# Fitting a nanobody to the sheet of a MORN repeat protein

A sheet of beta strands poses an awkward chemical problem when its exposed aromatic rings lie among acidic and basic side chains. A binder has to cover the rings while giving each polar group it buries a substitute for water. The site considered here, on a bacterial MORN repeat variant, is such a surface, with loops that add exposed backbone. The binder is a nanobody (VHH) of 119 residues. All structures and outcomes are computed predictions, unconfirmed by experiment.

Target sequence: MTESTEPYRHHHKDGSLWVVGQLRAGQADGYWEWFRKDGTQLRSGHFSKGVQVGEWTTYDKAGKVYKVTTIKKAAVPSGNPLTGAGLPR

Starting nanobody: EVQLVESGGGVVQPGGSLRLSCAASGSSISDYNLYWYRQAAGIERELIATIHDTGTAYYVDSVKGRFTISRDNSENTMYLQMNSLRAEDTGLYYCAARRRYDGKVNDYWGQGTLVTVSS

Predicted starting complex, target first:
Amino acid sequence: MTESTEPYRHHHKDGSLWVVGQLRAGQADGYWEWFRKDGTQLRSGHFSKGVQVGEWTTYDKAGKVYKVTTIKKAAVPSGNPLTGAGLPR
Amino acid sequence: EVQLVESGGGVVQPGGSLRLSCAASGSSISDYNLYWYRQAAGIERELIATIHDTGTAYYVDSVKGRFTISRDNSENTMYLQMNSLRAEDTGLYYCAARRRYDGKVNDYWGQGTLVTVSS
């Protein structure tokens, strides 16, 4: 019944922000953002119950939208946001 | 730096509507992703909606189809239109801001505005 939400924030080895999002009941939930070591955003997208959904955007190093992929179908949860399919390096 | 102030909270019956505003000062919001969070008593703050600096919006499942986030960069203000409100939407609503291109980000927060959904 109560679904706890937890912030998720991790950094590259050099201390710069890598990934920020939230977990709900241990699964990726809502809007997630990934950043390169140089501070530019690499990717963003949305999870529902651990599964990538909706528009997923990859940005180039100039900060412009490079690619948008739209995920429509429900899929088996891909698991850990750090290692899941479609997640940035 | 940016300062954020929420307004528009209040008491509303189930099925009702409210529009929240998040007025920014100190900096233009044009470089920021903007967020609405909510916090019910006794639980952690929950991200419910995000609007990218390009205007693209994202929603968590519990509000999708009922809430609409929007931004007006010329008014330096973000909005949350809340329709078909339910008792579980009761809580303190916060706006937040983060720059998209700054990996060492400061998160900026408003003080919160209270929404109560009750008959």
């Amino acid at each position: 019944m109560t679904e706890s939400t937890e912030p998720y924030r991790h950094h590259h080895k050099d201390g710069s922000l890598w990934v920020v999002g939230q977990l709900r009941a241990g699964q990726a939930d809502g809007y997630w953002e990934w950043f390169r070591k140089d501070g530019t955003q690499l990717r963003s997208g949305h999870f529902s119950k651990g599964v990538q959904v909706g528009e997923w955007t990859t940005y180039d190093k100039a900060g412009k939208v490079y690619k948008v992929t739209t995920i429509k179908k429900a899929a088996v949860p891909s698991g850990n946001p750090l290692t899941g399919a479609g997640l940035p390096r | 730096e940016v300062q954020l102030v929420e307004s528009g909270g209040g008491v509303v019956q189930p099925g009702g509507s409210l529009r929240l505003s998040c007025a920014a000062s100190g900096s233009s919001i044009s470089d920021y992703n903007l967020y609405w969070y909510r916090q019910a008593a006794g639980i952690e703050r929950e991200l419910i909606a995000t609007i990218h600096d390009t205007g693209t919006a994202y929603y968590v499942d519990s509000v999708k189809g009922r809430f609409t986030i929007s931004r007006d960069n010329s008014e330096n203000t973000m909005y949350l239109q809340m329709n078909s409100l339910r008792a579980e939407d009761t809580g303190l609503y916060y706006c937040a801001a983060r720059r998209r291109y700054d990996g060492k980000v400061n998160d900026y927060w408003g003080q919160g505005t209270l929404v109560t959904v009750s008959s």

Numbering runs sequentially along each chain, without an antibody scheme. Target residues are always marked as such, and all others belong to the nanobody's framework or its binding loops, CDR1 to CDR3.

## CDR2 and CDR3 across the sheet

Design 1 changes Tyr58 to His, Arg98 to Lys and Arg100 to Asn. Tyr58 rests on target Tyr31 and His46. Arg98 forms a salt bridge with target Glu33, touches target Val20 and lies near the like charge of target Arg9. Arg100 meets target Gln41 and hydrogen-bonds to the backbone of target Gly63. Do these mutations leave predicted binding intact?

Result: No, they impair it, and the starting sequence remains the best design so far. The variant has no reliable placement on the target, and the loss cannot be assigned to any one mutation.

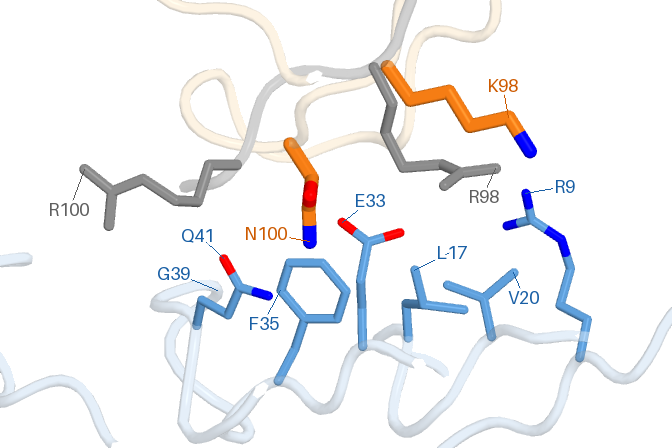
Arg100 to Asn and Arg98 to Lys, overlaid on the earlier pose, with old side chains gray, new ones orange and target residues, including Arg9, Val20, Glu33 and Gln41, blue. Here and below, any dashes link polar atoms that lie close in one sampled model; some don't hold up in repeat predictions, and the text doesn't count them.

Design 2 changes His52 to Thr in CDR2. The histidine lies against target Tyr59 and hydrogen-bonds to it. Is this predicted to be a worse binder than the best design so far?

Result: No, it is predicted to bind better, and Thr52 is carried forward. The threonine rests on target Tyr31, Arg100 gains contact with target Tyr59, and Gly103 loses a backbone hydrogen bond to target Leu17. The smaller side chain may leave room for Arg100 to settle against the ring.

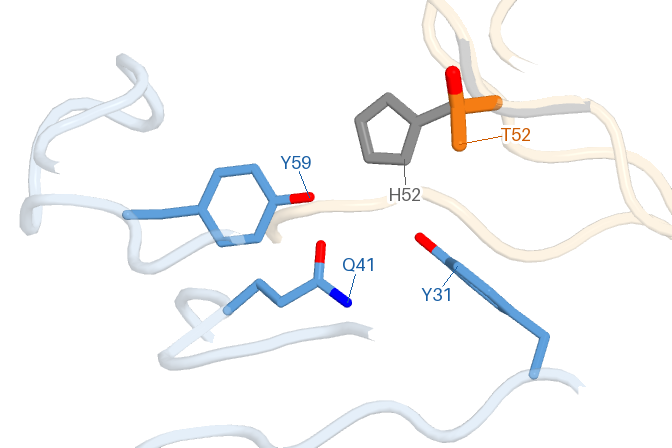
His52 to Thr, with target Tyr31, Gln41 and Tyr59.

## CDR3 and the target's loops

Design 3 changes Asp102 to Thr in CDR3, where the aspartate only grazes target Gly39. Is the mutation predicted to be affinity-enhancing, affinity-reducing or affinity-neutral?

Result: Strongly affinity-reducing in the prediction, with no dependable pose. So slight a contact does not explain this, though threonine's branched side chain may suit the loop's shape poorly.

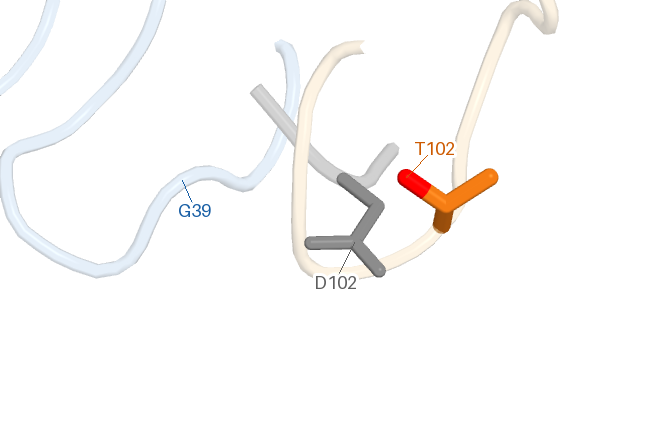
Asp102 to Thr, beside target Gly39.

Design 4 changes Tyr35 to Leu, Arg100 to Met and Asp107 to Gln. Tyr35, in CDR1, touches and hydrogen-bonds to target Glu33. Arg100 lies along target Gln41 and Tyr59 and bonds to target Gly63, while Asp107 forms a salt bridge with target Arg9. Does modelled binding survive intact?

Result: No, it is severely impaired, and the complex becomes uncertain. Each mutation removes a hydroxyl or charge that had a partner, so any of them could contribute.

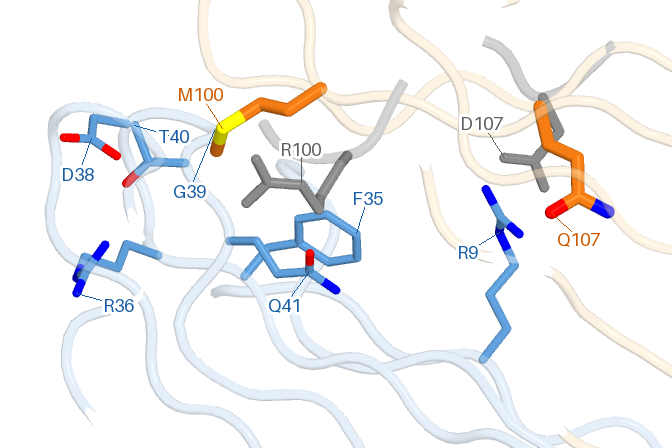
Arg100 to Met and Asp107 to Gln, overlaid on the earlier pose near target Arg9, Phe35 and Gln41.

Design 5 changes Arg100 to His, Gly103 to Phe and Lys104 to Glu. Arg100 reaches target Gln41, Tyr59 and Gly63, Gly103 brushes target Gly39, and Lys104 has no lasting partner. Is this expected to bind worse than the best design so far?

Result: Yes, it is predicted to bind much worse and cannot be placed reliably. Histidine's shorter reach, a bulky ring replacing glycine and the charge reversal are all possible causes.

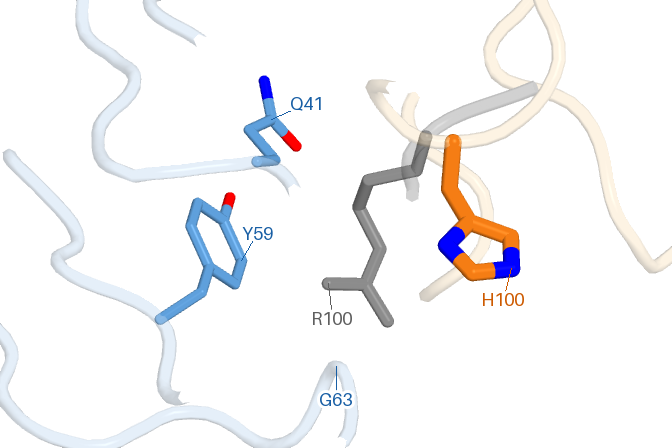
Arg100 to His, overlaid on the earlier pose with target Gln41, Tyr59 and Gly63.

Design 6 changes Asp53 to Ser, Tyr101 to Ser and Asp107 to Phe. Asp53, in CDR2, makes no consistent contact, Tyr101 skims target Gly39, Thr40, Gln41 and Gly63, and Asp107 pairs with target Arg9. Does the set enhance, reduce or preserve predicted affinity?

Result: It reduces predicted affinity sharply, leaving no trustworthy pose. Removing the salt bridge is a plausible cause, but that mutation is not tested alone.

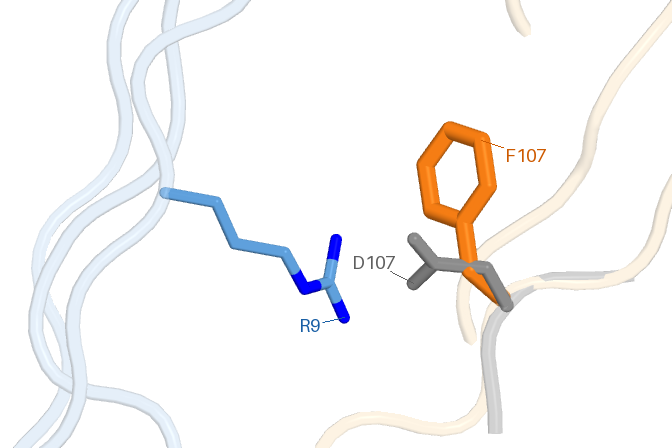
Asp107 to Phe, overlaid on the earlier pose beside target Arg9.

Design 7 changes only Tyr101 to Ser, removing the ring that skims those same target residues. Does this leave predicted binding intact?

Result: Yes, essentially untouched, and design 2 remains the best design so far. Serine still brushes target Gly39 and Thr40. The ring seems dispensable here, which points to the other mutations, or their combination with this one, in design 6.

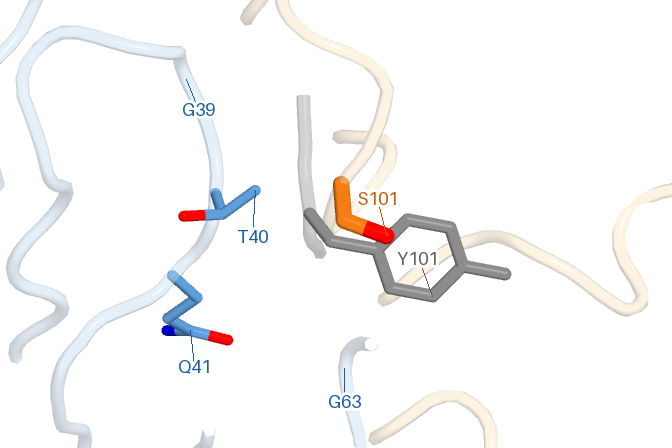
Tyr101 to Ser, with target Gly39, Thr40, Gln41 and Gly63.

## CDR2 and the middle of CDR3

Design 8 changes Thr56 to Gly, Ala57 to Thr and Asp102 to Gly. The two CDR2 residues have no regular contact with the target, and Asp102 grazes target Gly39. Is this predicted to be a worse binder than the best design so far?

Result: No, it is predicted to bind far better, and all three mutations are carried forward. Their own contacts hardly change, but neighbouring Tyr101 now sits against target Thr40. Glycine permits backbone angles that other residues resist, so Gly102 may help CDR3 settle, although the CDR2 mutations could also account for the gain.

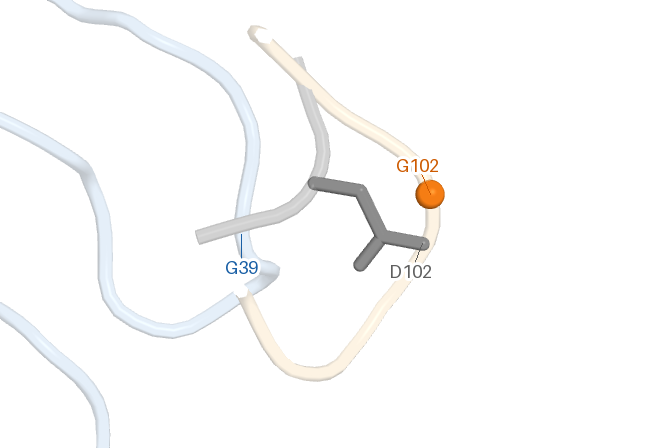
Asp102 to Gly, beside target Gly39.

Design 9 changes Tyr58 to Ile, where the CDR2 tyrosine lies against target Tyr31 and His46. Is this predicted to be affinity-enhancing, affinity-reducing or affinity-neutral?

Result: Affinity-reducing, by a large computed margin, and no clear pose emerges. Isoleucine is hydrophobic, but it probably cannot replace the broad face that tyrosine offers those rings.

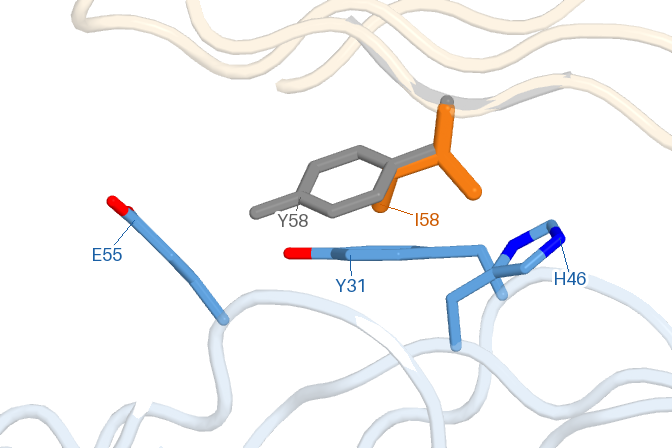
Tyr58 to Ile, overlaid on the earlier pose with target Tyr31, His46 and Glu55.

Design 10 changes Tyr101 to Gly, at a position that now rests on target Thr40. Is predicted binding left intact?

Result: No, it is impaired. Gly101 only brushes target Gly39 and Thr40. Gly103 gains a backbone hydrogen bond to target Asp38, but framework Asp61 loses its salt bridge to target Lys49. Since serine was tolerated earlier, either the ring matters more in this newer loop or three consecutive glycines may make it too flexible.

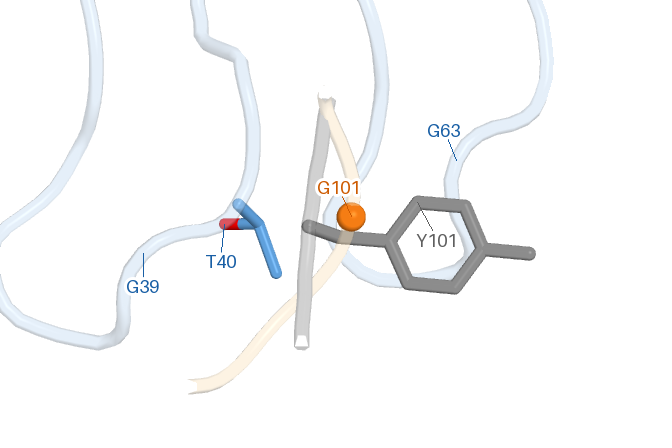
Tyr101 to Gly, with target Gly39, Thr40 and Gly63.

Design 11 changes Arg100 to Ser, Tyr101 to Ser and Gly102 back to Asp. Arg100 shares a backbone hydrogen bond with target Gln41, lies along target Gln41 and Tyr59, and bonds to target Gly63. Tyr101 meets target Thr40, and Gly102 grazes target Gly39. Is this expected to bind worse than the best design so far?

Result: Yes, much worse in the prediction, with no credible placement. Serine presumably cannot span the distance that arginine covers, though the other mutations may add to the loss.

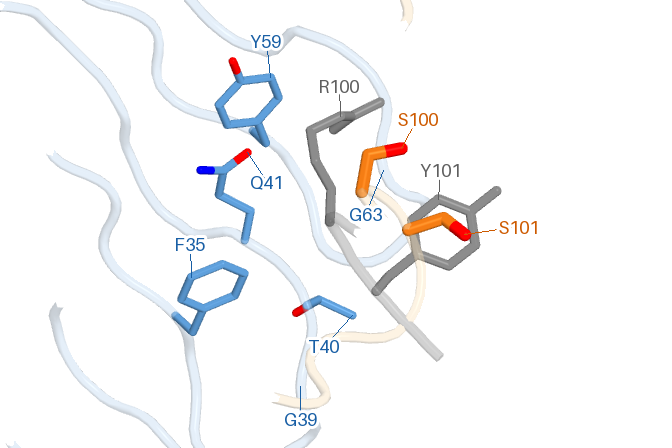
Arg100 to Ser and Tyr101 to Ser, overlaid on the earlier pose near target Thr40, Gln41, Tyr59 and Gly63.

## Around target Glu33 and Phe35

Design 12 changes Tyr35 to Arg, Thr50 to Ser and Gly103 to Val. Tyr35 touches and hydrogen-bonds to target Glu33, Thr50 in CDR2 rests on target Tyr31, and Gly103 skims target Asp38 and Gly39. Is the effect on predicted affinity enhancing, reducing or neutral?

Result: Strongly reducing, and the modelled pose is unreliable. All three loops change together, so their effects cannot be separated.

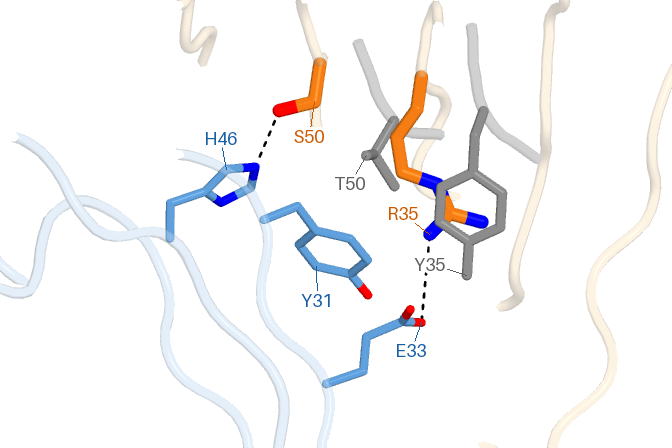
Tyr35 to Arg and Thr50 to Ser, with target Tyr31, Glu33 and His46.

Design 13 changes Arg99 to Lys in CDR3. The arginine makes only glancing contact with target Phe35. Does the mutation leave predicted binding intact?

Result: No, it impairs it greatly. Lysine keeps the charge and the glancing contact, but the nanobody shifts, parting Asp61 from target Lys49 and loosening Tyr101 from target Thr40. The direct contact does not explain this, so Arg99 may instead support the loop's shape.

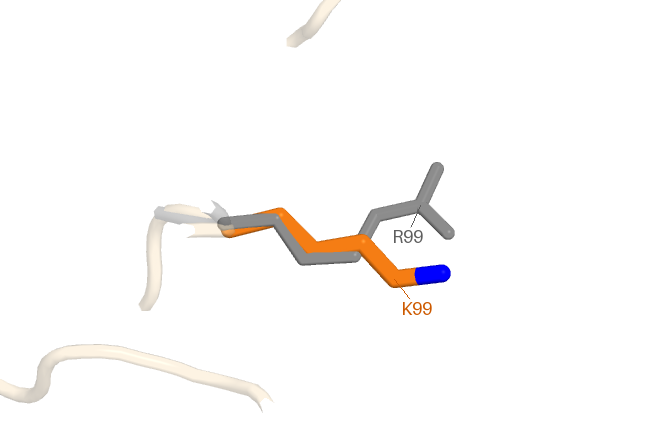
Arg99 to Lys, with the earlier binder overlaid on the new pose and no target residue near enough to draw.

Design 14 changes only Tyr35 to Arg, replacing the ring and hydroxyl that meet target Glu33. Is this predicted to be a worse binder than the best design so far?

Result: Yes, it is predicted to bind far worse, without a settled pose. Arginine could in principle pair with glutamate, but this spot probably needs tyrosine's shape and hydrogen-bond geometry. This mutation alone could account for the outcome of design 12.

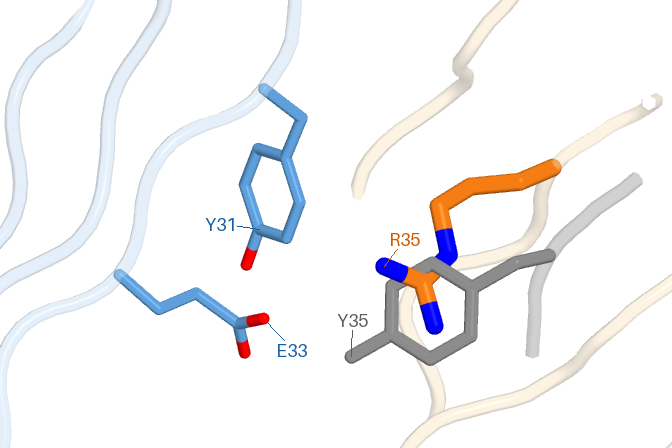
Tyr35 to Arg, with target Tyr31 and Glu33.

Design 15 changes Asn33 to Thr, Gly103 to Lys and Val105 to Gln. Asn33, in CDR1, hydrogen-bonds to target Glu33, Gly103 skims target Asp38 and Gly39, and Val105 nestles against target Leu17, Phe35 and Gly39. Is the set predicted to be affinity-enhancing, affinity-reducing or affinity-neutral?

Result: Strongly affinity-reducing, as computed. Thr33 loses the hydrogen bond and merely brushes target Tyr31 and Glu33, while Lys103 grazes target Asp38. Gln105 still meets target Leu17 and Phe35 and hydrogen-bonds to the backbone of target Gly39. The lost bond, the lost glycine or a polar group beside hydrophobic residues could each be costly.

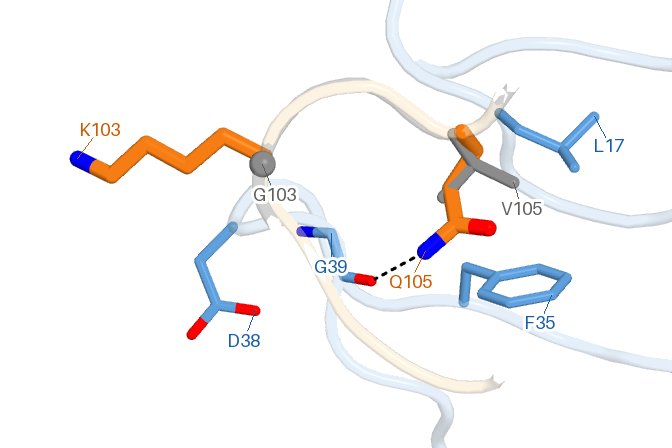
Val105 to Gln and Gly103 to Lys, with target Leu17, Phe35, Asp38 and Gly39.

## The target's exposed tyrosines

Design 16 changes Thr52 to Leu, Arg100 to Trp and Gly102 to Leu. Thr52 now touches target Tyr31 only lightly, Arg100 engages target Gln41, Tyr59 and Gly63, and Gly102 grazes target Gly39. Does predicted binding stay intact?

Result: No, it falls steeply, and no arrangement is convincing. Larger hydrophobic side chains may crowd the interface, though none can be singled out.

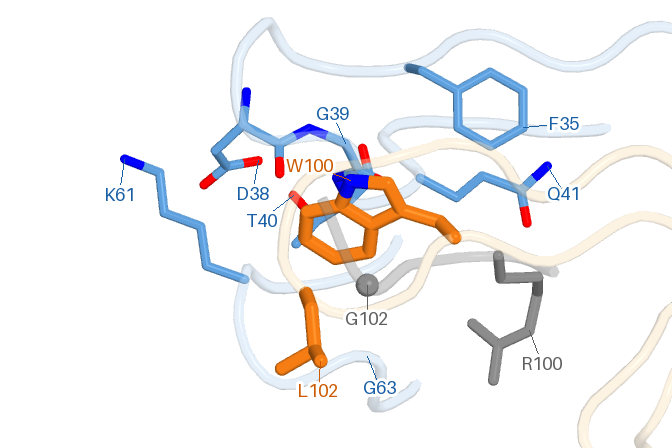
Arg100 to Trp and Gly102 to Leu, overlaid on the earlier pose near target Gly39, Gln41 and Gly63.

Design 17 changes Tyr58 to Asn, at the contact with target Tyr31 and His46. Is this expected to bind worse than the best design so far?

Result: Yes, it is predicted to bind far worse, with its position unresolved. A polar replacement fares poorly, as hydrophobic isoleucine does, suggesting that the aromatic ring is what counts.

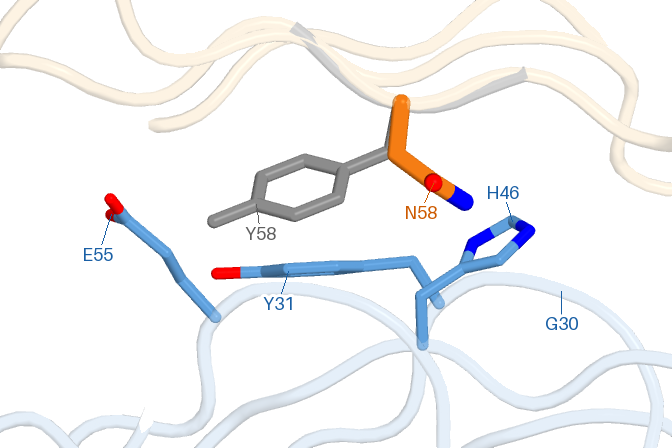
Tyr58 to Asn, overlaid on the earlier pose with target Gly30, Tyr31, His46 and Glu55.

## What this target wants from a binder

Design 8 is the best overall, with a confidently modelled interface and far better predicted binding than the start. It carries His52 to Thr, Thr56 to Gly, Ala57 to Thr and Asp102 to Gly.

Its sequence: EVQLVESGGGVVQPGGSLRLSCAASGSSISDYNLYWYRQAAGIERELIATITDTGGTYYVDSVKGRFTISRDNSENTMYLQMNSLRAEDTGLYYCAARRRYGGKVNDYWGQGTLVTVSS

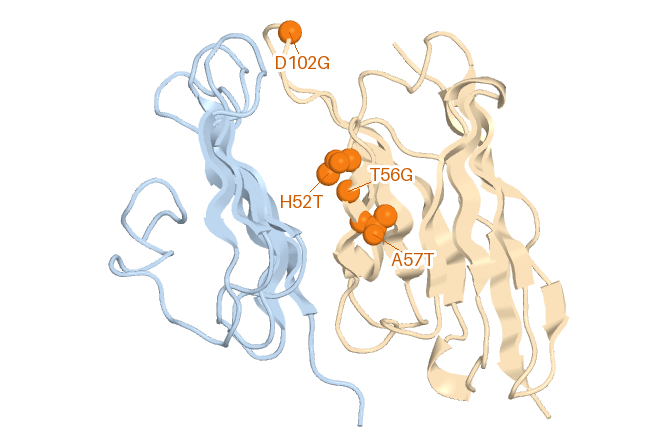
The whole final complex, with the target pale blue, the binder pale orange and side chains that differ from the start as orange spheres.

The predictions favor tyrosine at position 58, against target Tyr31 and His46, and at position 35, hydrogen-bonded to target Glu33. They also favor arginine over lysine at 99, despite its slight contact. Single mutations support all three preferences.

Other preferences rest on modelled contacts and combined mutations. Asn33 and Arg98 give target Glu33 a hydrogen bond and a countercharge, the long Arg100 spans target Gln41, Tyr59 and Gly63, Val105 covers target Leu17 and Phe35, and Asp107 pairs with target Arg9. The framework acids Glu46 and Asp61, never varied, pair with target Arg24 and Lys49 respectively.

Around these anchors, the predictions favor a compact threonine at 52 and, as a set, Gly56, Thr57 and Gly102. They disfavor threonine at 102, glycine at 101 beside Gly102, and every tested combination that replaces Arg100, Gly103 or Asp107. They also caution against treating a residue as free to change just because it makes little contact with the target.